# Reading the interface between a nanobody and a PEBP family protein

The starting design was a nanobody of 122 residues, modelled against a PEBP family protein from Caenispirillum salinarum.

Target sequence: MHITSDAIKPGGELPQRYSKDDRAFSPPVSWSGVPAGTKELVLVMEQTTPATQPPHVHWCVYGMAPGMSGLPEGIMSQTDPDDLPIEQAKGDAGKTGYDAPVGTISKRLDLRLRLLALDRTLDLAPGADAHAVIEAAEAAAKDEAELSFHYTRAP

Starting binder: QVQLQESGGGLVQAGDSLRLSCTTSGSVDILVILGWFRQAPGEEREFGASIFHNRKAKYADSVKGRFTISRDNAKNTVYLQMNSLKAEDTAVYYCAATLGMTLRSVSEVHYWGQGTQVTVSS

Backbone model:
């Protein structure tokens, strides 16, 4: 299973467009090679600096059909997410959906997108807590793909 | 390969209820959205209702409040519960499926069923 983004190169920088320092759009995401027998997909964006347990979660999308191959840019900004075949989790700040990173000058944020292919559906309510979604997804995951990147606010 | 098979059509009186079923078979895991379209005599085929994998449902204004779409993923079956039927609901009802992210028009449909006739007498 492989995950990519037209906007983010592996080990590259997240464009400011997808940060709170600019438009705060959700990034475009694409994937392939979903294993046969997958019942649900979950996508998570995590911040890995500082190293906390659990990691800080910027975005968690769940309830996705195994036939899906990606997500468009700007889900909440350009499209009503209720019109898409997805659910978005509620983060620690009480925000449902993409909580864009924000930078401090001279401070690098390390980030990753994780796609989890599940052997069962999670059967979680709309707007579930992101950590509950991730814990359940990790317990059901049969395959996983990762895209690592970083963000630094330009001076 | 995906196959869609409708059942449950028939002749009913205005005010009656009817439940349509659509069973999917083959490579069903690739399907993103399932739904129902209908075609009245002399009309174009038009959107009725759709349901996402996560069970969110969308409806055309003409059927909202009277029709309910649901799905049973264990049985690979989608249902259309039609209540308070009217003569203008007379149509061939088609089960439809898409590999895309939206299902509102015929151009978005990747797989069609054969259709089932619903006739509502006044």
């Amino acid at each position: 299973m492989h995950i990519t983004s037209d906007a983010i190169k592996p080990g590259g920088e997240l464009p400011q467009r997808y940060s709170k320092d600019d438009r705060a759009f959700s990034p475009p995401v694409s994937w392939s090679g979903v294993p046969a027998g997958t019942k649900e997909l979950v996508l998570v964006m995590e911040q890995t600096t500082p190293a906390t347990q659990p990691p800080h979660v910027h975005w968690c999308v769940y309830g996705m059909a195994p036939g899906m191959s990606g997500l468009p840019e700007g889900i909440m900004s350009q499209t009503d997410p209720d019109d898409l075949p997805i659910e978005q989790a509620k983060g620690d700040a009480g925000k449902t959906g993409y909580d864009a990173p924000v930078g401090t000058i001279s401070k690098r944020l390390d980030l990753r997108l994780r796609l989890l292919a599940l052997d069962r559906t999670l059967d979680l309510a709309p707007g579930a807590d992101a950590h509950a979604v991730i814990e359940a997804a990790e317990a059901a995951a049969k395959d996983e793909a990762e895209l690592s990147f970083h963000y630094t606010r330009a001076p | 390969q995906v196959q869609l098979q409708e059942s449950g059509g028939g002749l009913v009186q205005a005010g009656d209820s009817l439940r349509l079923s659509c069973t999917t078979s083959g490579s069903v895991d690739i399907l993103v959205i399932l739904g129902w379209f209908r075609q009245a005599p002399g009309e174009e085929r038009e959107f009725g209702a759709s349901i996402f994998h996560n069970r969110k449902a969308k409806y055309a204004d003409s059927v909202k409040g009277r029709f309910t779409i649901s799905r049973d993923n264990a049985k690979n079956t989608v249902y259309l519960q039609m209540n308070s039927l009217k003569a203008e609901d007379t149509a061939v009802y088609y089960c439809a499926a898409t590999l895309g992210m939206t299902l509102r028009s015929v151009s978005e449909v990747h797989y069609w069923g054969q259709g089932t006739q619903v006739t509502v007498s006044s």

All structures and outcomes here were computed, with each effect judged at the predicted interface, and none was measured. Numbering runs sequentially along each chain and follows no antibody scheme.

All three binding loops reached the target. In CDR1, Asp29 formed a salt bridge with target Lys39, and Val32 lay against target Gly67, Met68 and Pro85. In CDR2, Phe52 covered target Asp83, Leu84 and Pro85, while His53, Asn54, Lys56 and Lys58 of the binder supplied hydrogen bonds. In CDR3, Met101 rested on target Met68, Leu84 and Pro85. Each variant was made from the incumbent, the best design so far, and compared with it.

## 1. Asn54Asp

Under Asn54Asp, predicted affinity fell sharply. Binder Asn54 had hydrogen-bonded to target Glu87 and the backbone of Ile86, whereas the variant could not be placed reliably. Aspartate lacks the amide's donor group and would probably be repelled by Glu87. The starting design remained the incumbent.

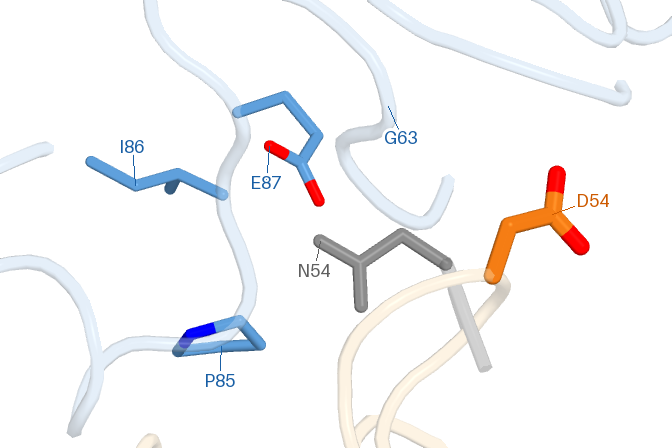
Asn54Asp is laid onto the earlier pose, with the old side chain gray, the new one orange, and target Gly63, Pro85, Ile86 and Glu87 blue. In every panel, a dashed line is a polar contact in that particular model; some don't hold up in repeat predictions, and the text doesn't count them.

## 2. Leu99Gln and Gly100Lys

Once the binder acquired Leu99Gln and Gly100Lys, the complex was predicted to be more stable. Neither CDR3 position touched the target consistently, before or after. Elsewhere, binder Asp29 traded its salt bridge with target Lys39 for a hydrogen bond to the backbone of target Gly37. These contacts did not explain the gain. Both changes were carried forward.

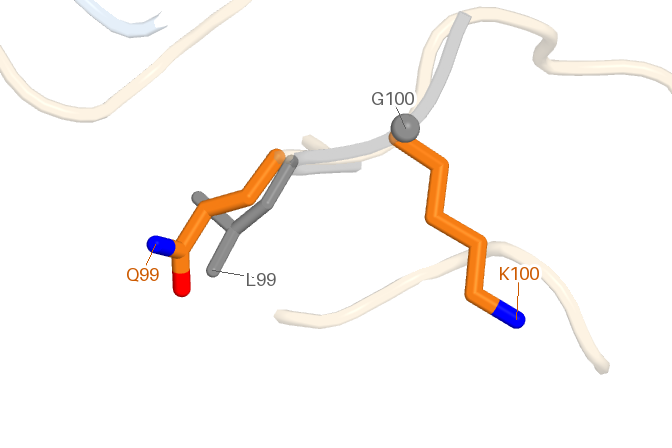
Leu99Gln and Gly100Lys are shown with no target residue near enough to draw.

## 3. Lys56Thr and Thr102Asn

Think of Lys56Thr with Thr102Asn as a downgrade to predicted binding. In the incumbent, Lys56 formed a salt bridge with target Asp82 and hydrogen bonds to the target backbone at Leu84 and Ile86. The shorter threonine only grazed target Glu87, and binder position 102 lost a faint contact with target Asp83. Lysine's reach and charge may have mattered, but the changes were not separated. Neither was kept.

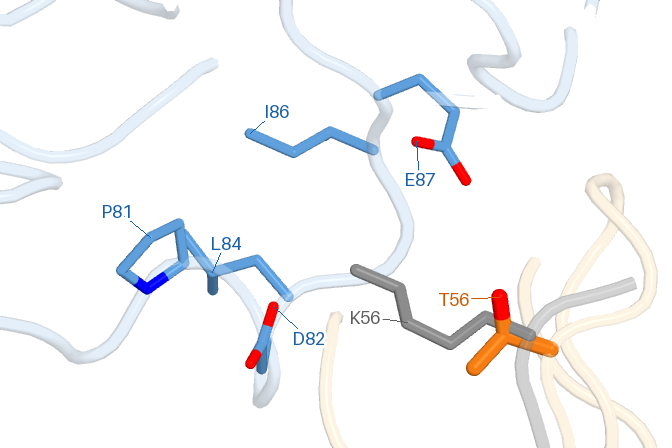
Lys56Thr is shown with target Pro81, Asp82, Leu84, Ile86 and Glu87.

## 4. Val32Pro and Lys58His

For Val32Pro with Lys58His, the direction of predicted binding was upward. Binder Pro32 retained valine's contacts with target Gly67 and Met68 and exchanged Pro85 for Ala65. Binder Asp29 and Ile30 settled against target Pro66, and the backbone hydrogen bond with target Gly67 passed from Asp29 to Ile30.

Meanwhile, binder His58 only brushed target Asp82 and Asp83, where lysine had made salt bridges, and other CDR2 hydrogen bonds disappeared. Proline may have held CDR1 in a better-fitting shape, although neither change was tested alone. The pair entered the incumbent.

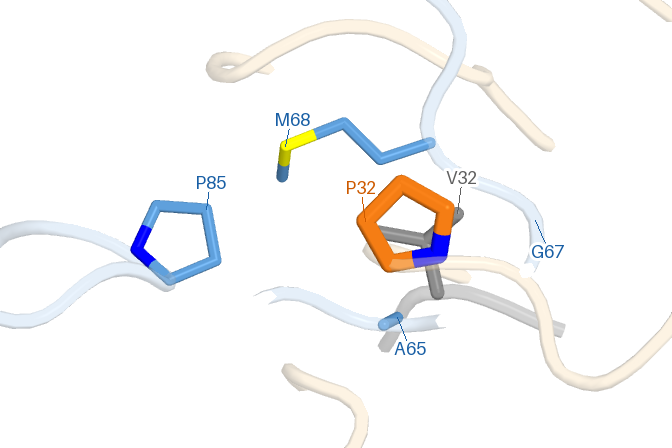
Val32Pro is shown with target Ala65, Gly67, Met68 and Pro85.

## 5. Lys56Gln

Under Lys56Gln, computed affinity held about steady. By now binder Lys56 merely leaned on target Asp82. Glutamine instead hydrogen-bonded to target Asp83, as did binder His58. Such bonds compete with water, which may explain the even trade. The incumbent kept lysine.

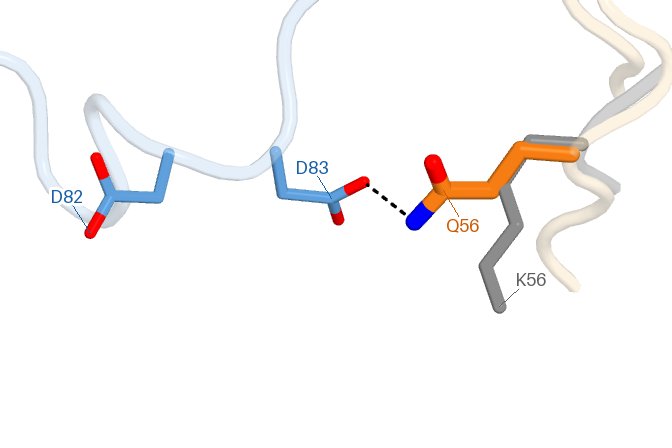
Lys56Gln appears beside target Asp82 and Asp83.

## 6. Phe52Ile

With Phe52Ile in the binder, the modelled complex was far less stable. Isoleucine still touched target Asp83, Leu84 and Pro85, but binder His53 lost a hydrogen bond to the backbone of target Gly63, and CDR1 lost some packing on target Pro66 and Gly67. The broad aromatic ring probably seated the binder in a way the smaller side chain could not. Phe52 stayed.

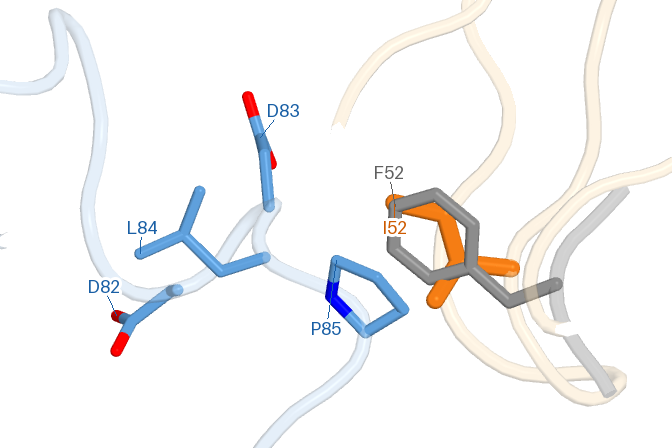
Phe52Ile is shown with target Asp82, Asp83, Leu84 and Pro85.

## 7. Pro32Glu

Pro32Glu amounted to a large downgrade in predicted binding. Proline had fitted against target Ala65, Gly67 and Met68, and with glutamate no dependable binding arrangement emerged. Burying a charge against this largely nonpolar patch was probably too costly. The change was discarded.

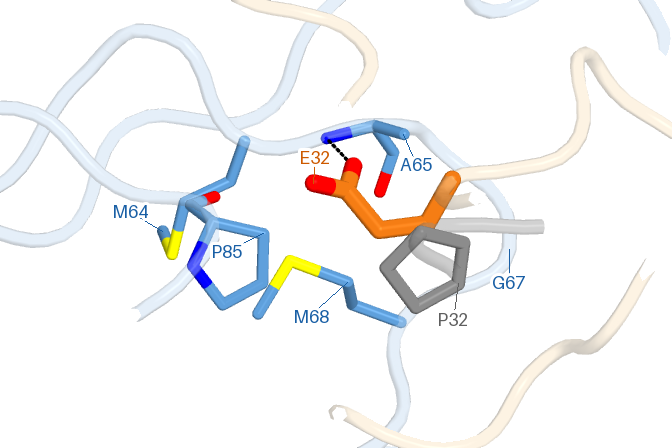
Pro32Glu is shown with target Met64, Ala65, Gly67, Met68 and Pro85.

## 8. Pro32Ile

For Pro32Ile, predicted binding moved downward. The binder shifted, and isoleucine met target Gly67, Met68 and Pro85, as the original valine had. Some earlier hydrogen bonds returned, but binder Ile30 lost its hold on target Pro66 and Gly67. Hydrophobicity alone apparently could not preserve the loop's fit, and proline was retained.

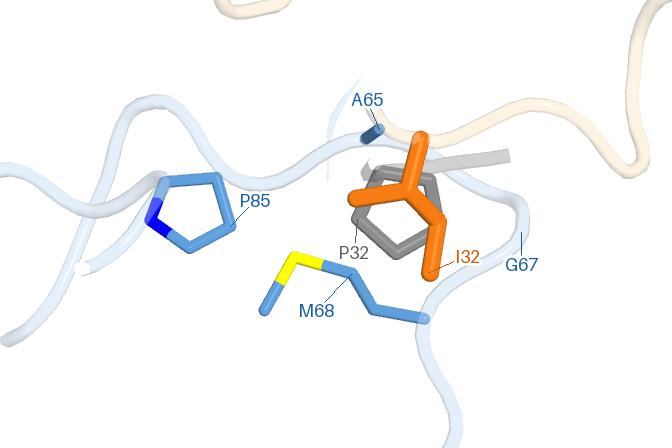
Pro32Ile appears beside target Ala65, Gly67, Met68 and Pro85.

## 9. Pro32Thr

Under Pro32Thr, expected affinity dropped steeply. Of proline's target partners, threonine kept only Ala65. Binder Ile30 again lost its packing and backbone bond, and polar contacts regained elsewhere did not compensate. Threonine offered neither proline's constraint nor isoleucine's nonpolar surface, a plausible reason for the larger loss. The incumbent stood.

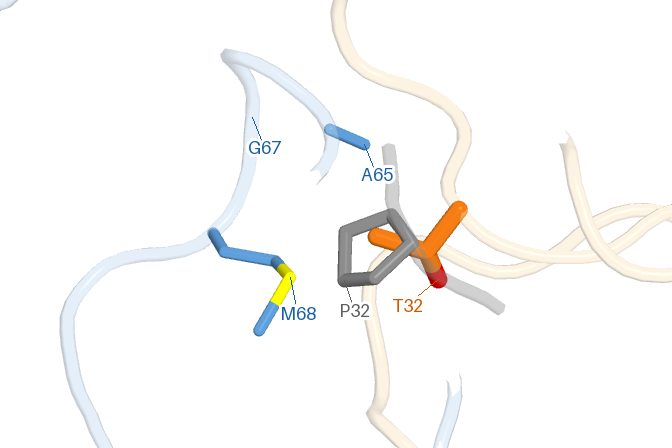
Pro32Thr is shown with target Ala65, Gly67 and Met68.

## 10. Ile30Thr

When the binder took on Ile30Thr, the complex was predicted to be less stable. Threonine preserved both the packing on target Pro66 and the backbone bond with target Gly67. However, binder Asp29 came away from Pro66 and binder Pro32 from Gly67, suggesting that the smaller, more polar side chain supported the loop less well. Ile30 stayed.

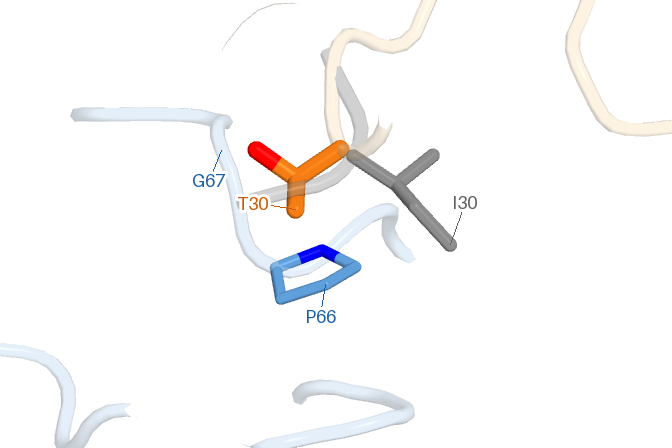
Ile30Thr appears beside target Pro66 and Gly67.

## 11. Ile30Leu

Think of Ile30Leu as a major downgrade to modelled binding. Leucine kept the same direct contacts as threonine, and its CDR1 neighbours lost the same packing, so the contacts did not explain the greater penalty. Isoleucine and threonine both branch at the beta carbon, next to the backbone, and the loop may have depended on that shape. Leucine was not adopted.

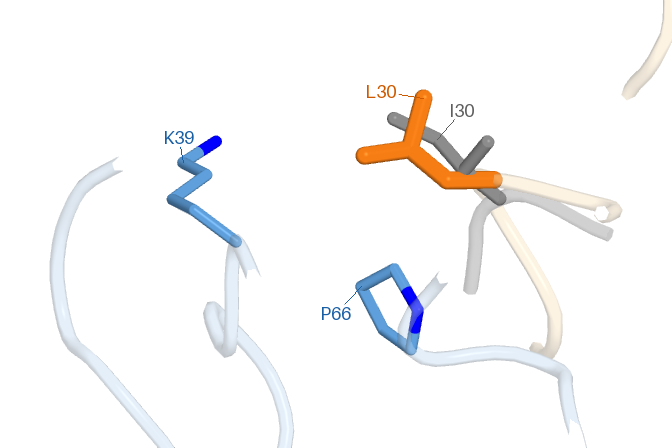
Ile30Leu is shown with target Lys39 and Pro66.

## 12. Asp29Leu

For Asp29Leu, the direction of computed binding was upward. Aspartate, no longer in its original salt bridge, had simply rested on target Pro66. Leucine reached both Pro66 and target Val34, while binder Val28 gained contact with target Ala36 and binder Leu31 with target Gly67. A hydrocarbon side chain probably suited this nonpolar surface better than a carboxylate. This variant became the incumbent.

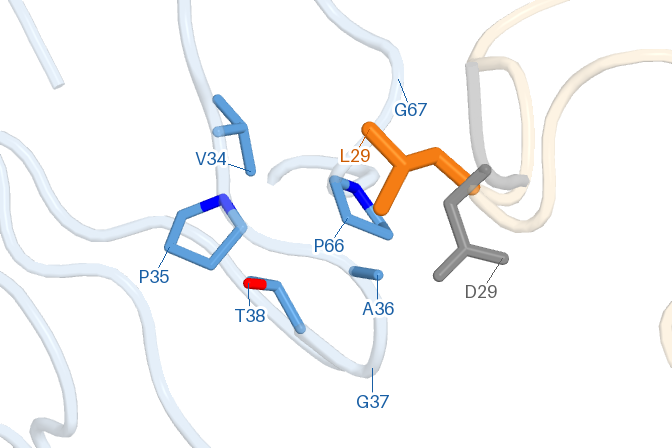
Asp29Leu is shown with target Val34 through Thr38, Pro66 and Gly67.

## 13. Pro32Gln and Ile33Arg

Under Pro32Gln and Ile33Arg together, predicted affinity fell greatly. Binder Pro32 had covered target Ala65, Gly67 and Met68, and binder Ile33 had touched target Pro85. The variant's placement was too uncertain to assign contacts. Long polar side chains probably suited these surfaces poorly, though the blame could not be divided. Both changes were dropped.

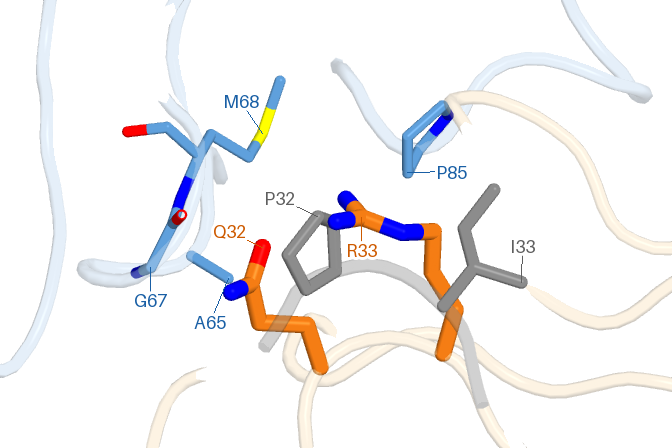
Pro32Gln and Ile33Arg are shown with target Ala65, Gly67, Met68 and Pro85.

## 14. Gln99Tyr

Once the binder acquired Gln99Tyr, the modelled complex was less stable. Although Gln99 had lacked a steady partner when introduced, it now lay along target Met68 and Ser69, hydrogen-bonded to the target backbone at Gly67, and paired backbone to backbone with Ser69. Tyrosine only skimmed these residues, perhaps because its ring could not fit where the flexible amide had. Gln99 remained.

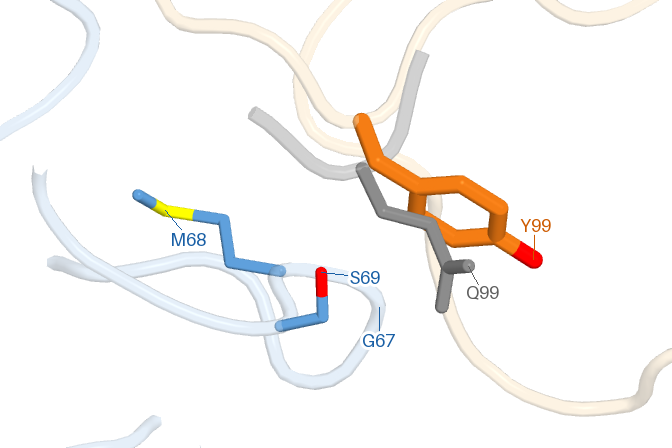
Gln99Tyr appears beside target Gly67, Met68 and Ser69.

## 15. Ile30Arg

Ile30Arg was a severe downgrade to expected binding. Arginine maintained the contacts with target Pro66 and Gly67, but the binder moved, taking its Val28 off target Ala36 and its Leu29 off target Val34 and Pro66. New packing by binder Pro32 and His53 did not offset this. Arginine also lacks a beta branch, consistent with the shape argument, although its charge and length may have contributed. The incumbent was unchanged.

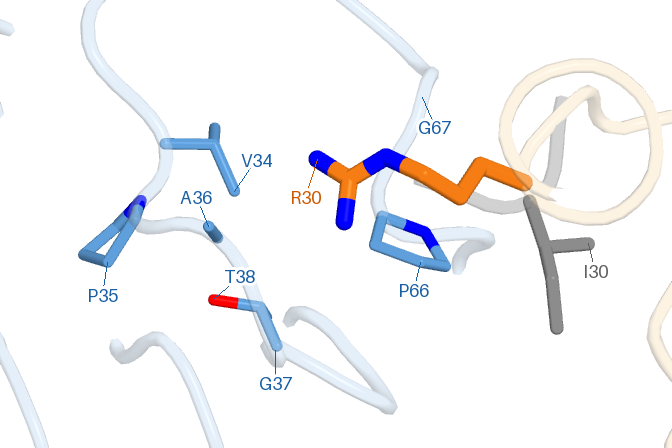
Ile30Arg is shown with target Val34 through Thr38, Pro66 and Gly67.

## 16. Met101Ile

For Met101Ile, predicted binding moved upward. In the incumbent, this CDR3 methionine had spread across target Leu71, Pro72, Ile75, Leu84, Pro85 and Ile86. Isoleucine kept Pro72, Leu84 and Pro85, gave up the others and added target Met68. A compact, less flexible side chain may have fitted this hydrophobic patch while losing less freedom on binding. The change was carried forward.

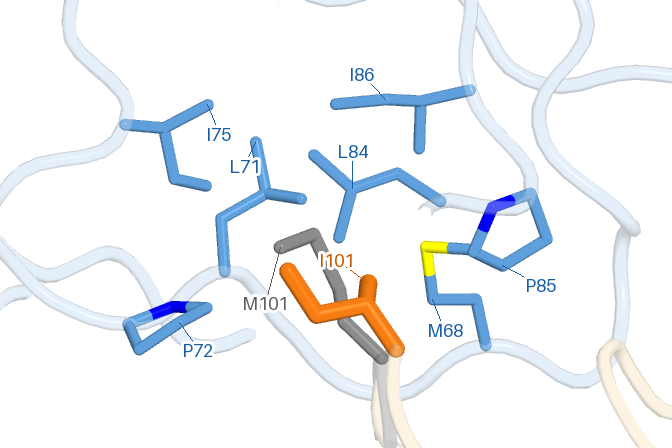
Met101Ile is shown with target Met68, Leu71, Pro72, Ile75, Leu84, Pro85 and Ile86.

## 17. Pro32Leu

Under Pro32Leu, computed affinity went far down. Proline's fit against target Ala65, Gly67 and Met68 gave way to a complex with no trustworthy orientation. Since leucine is nonpolar, extra bulk and lost backbone constraint were likelier causes than polarity. Proline stayed.

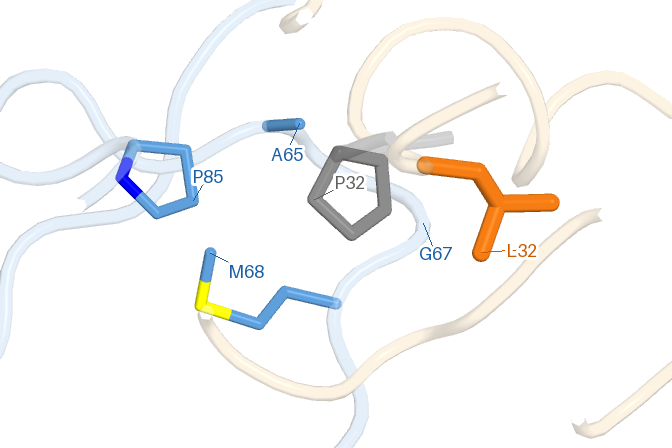
Pro32Leu is laid onto the earlier pose beside target Ala65, Gly67, Met68 and Pro85.

## The resulting design and what the target wants

The best design was variant 16, which carried Asp29Leu, Val32Pro, Lys58His, Leu99Gln, Gly100Lys and Met101Ile. It was predicted to bind far better than the start, and its interface was modelled with confidence.

Final binder: QVQLQESGGGLVQAGDSLRLSCTTSGSVLILPILGWFRQAPGEEREFGASIFHNRKAHYADSVKGRFTISRDNAKNTVYLQMNSLKAEDTAVYYCAATQKITLRSVSEVHYWGQGTQVTVSS

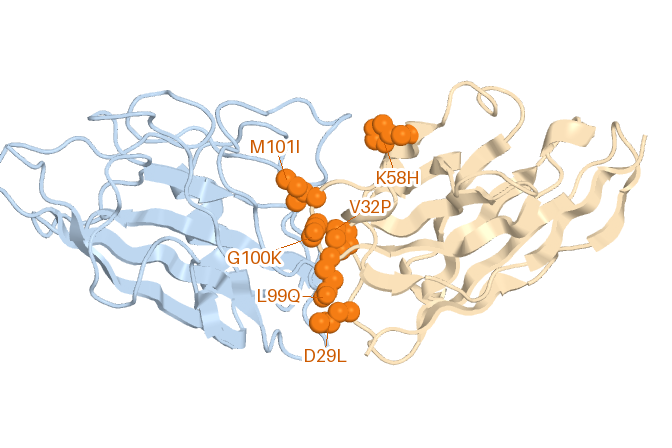
The whole final complex is shown with the target pale blue, the binder pale orange, and side chains that differ from the start as orange spheres.

The predictions favored a binder that fitted nonpolar side chains against the target's loops and hydrogen-bonded to their backbone. In CDR1, that meant leucine at 29 against target Val34 and Pro66, beta-branched isoleucine at 30 beside target Pro66 and Gly67, and proline at 32 against target Ala65, Gly67 and Met68. In CDR2, it meant aromatic Phe52 over target Asp83 through Pro85. In CDR3, it meant the amide of Gln99 along target Gly67 through Ser69, and compact Ile101 among target Met68, Pro72, Leu84 and Pro85. Binder Leu31, Ile33 and His53 also belonged to the interface, but none was varied alone.

The predictions argued against every replacement tried for binder Ile30 or Pro32, even hydrophobic ones, as well as isoleucine at 52, tyrosine at 99 and, in the starting pose, an acid at 54. Overall they favored preserving the close fit of CDR1 over preserving the original salt bridges.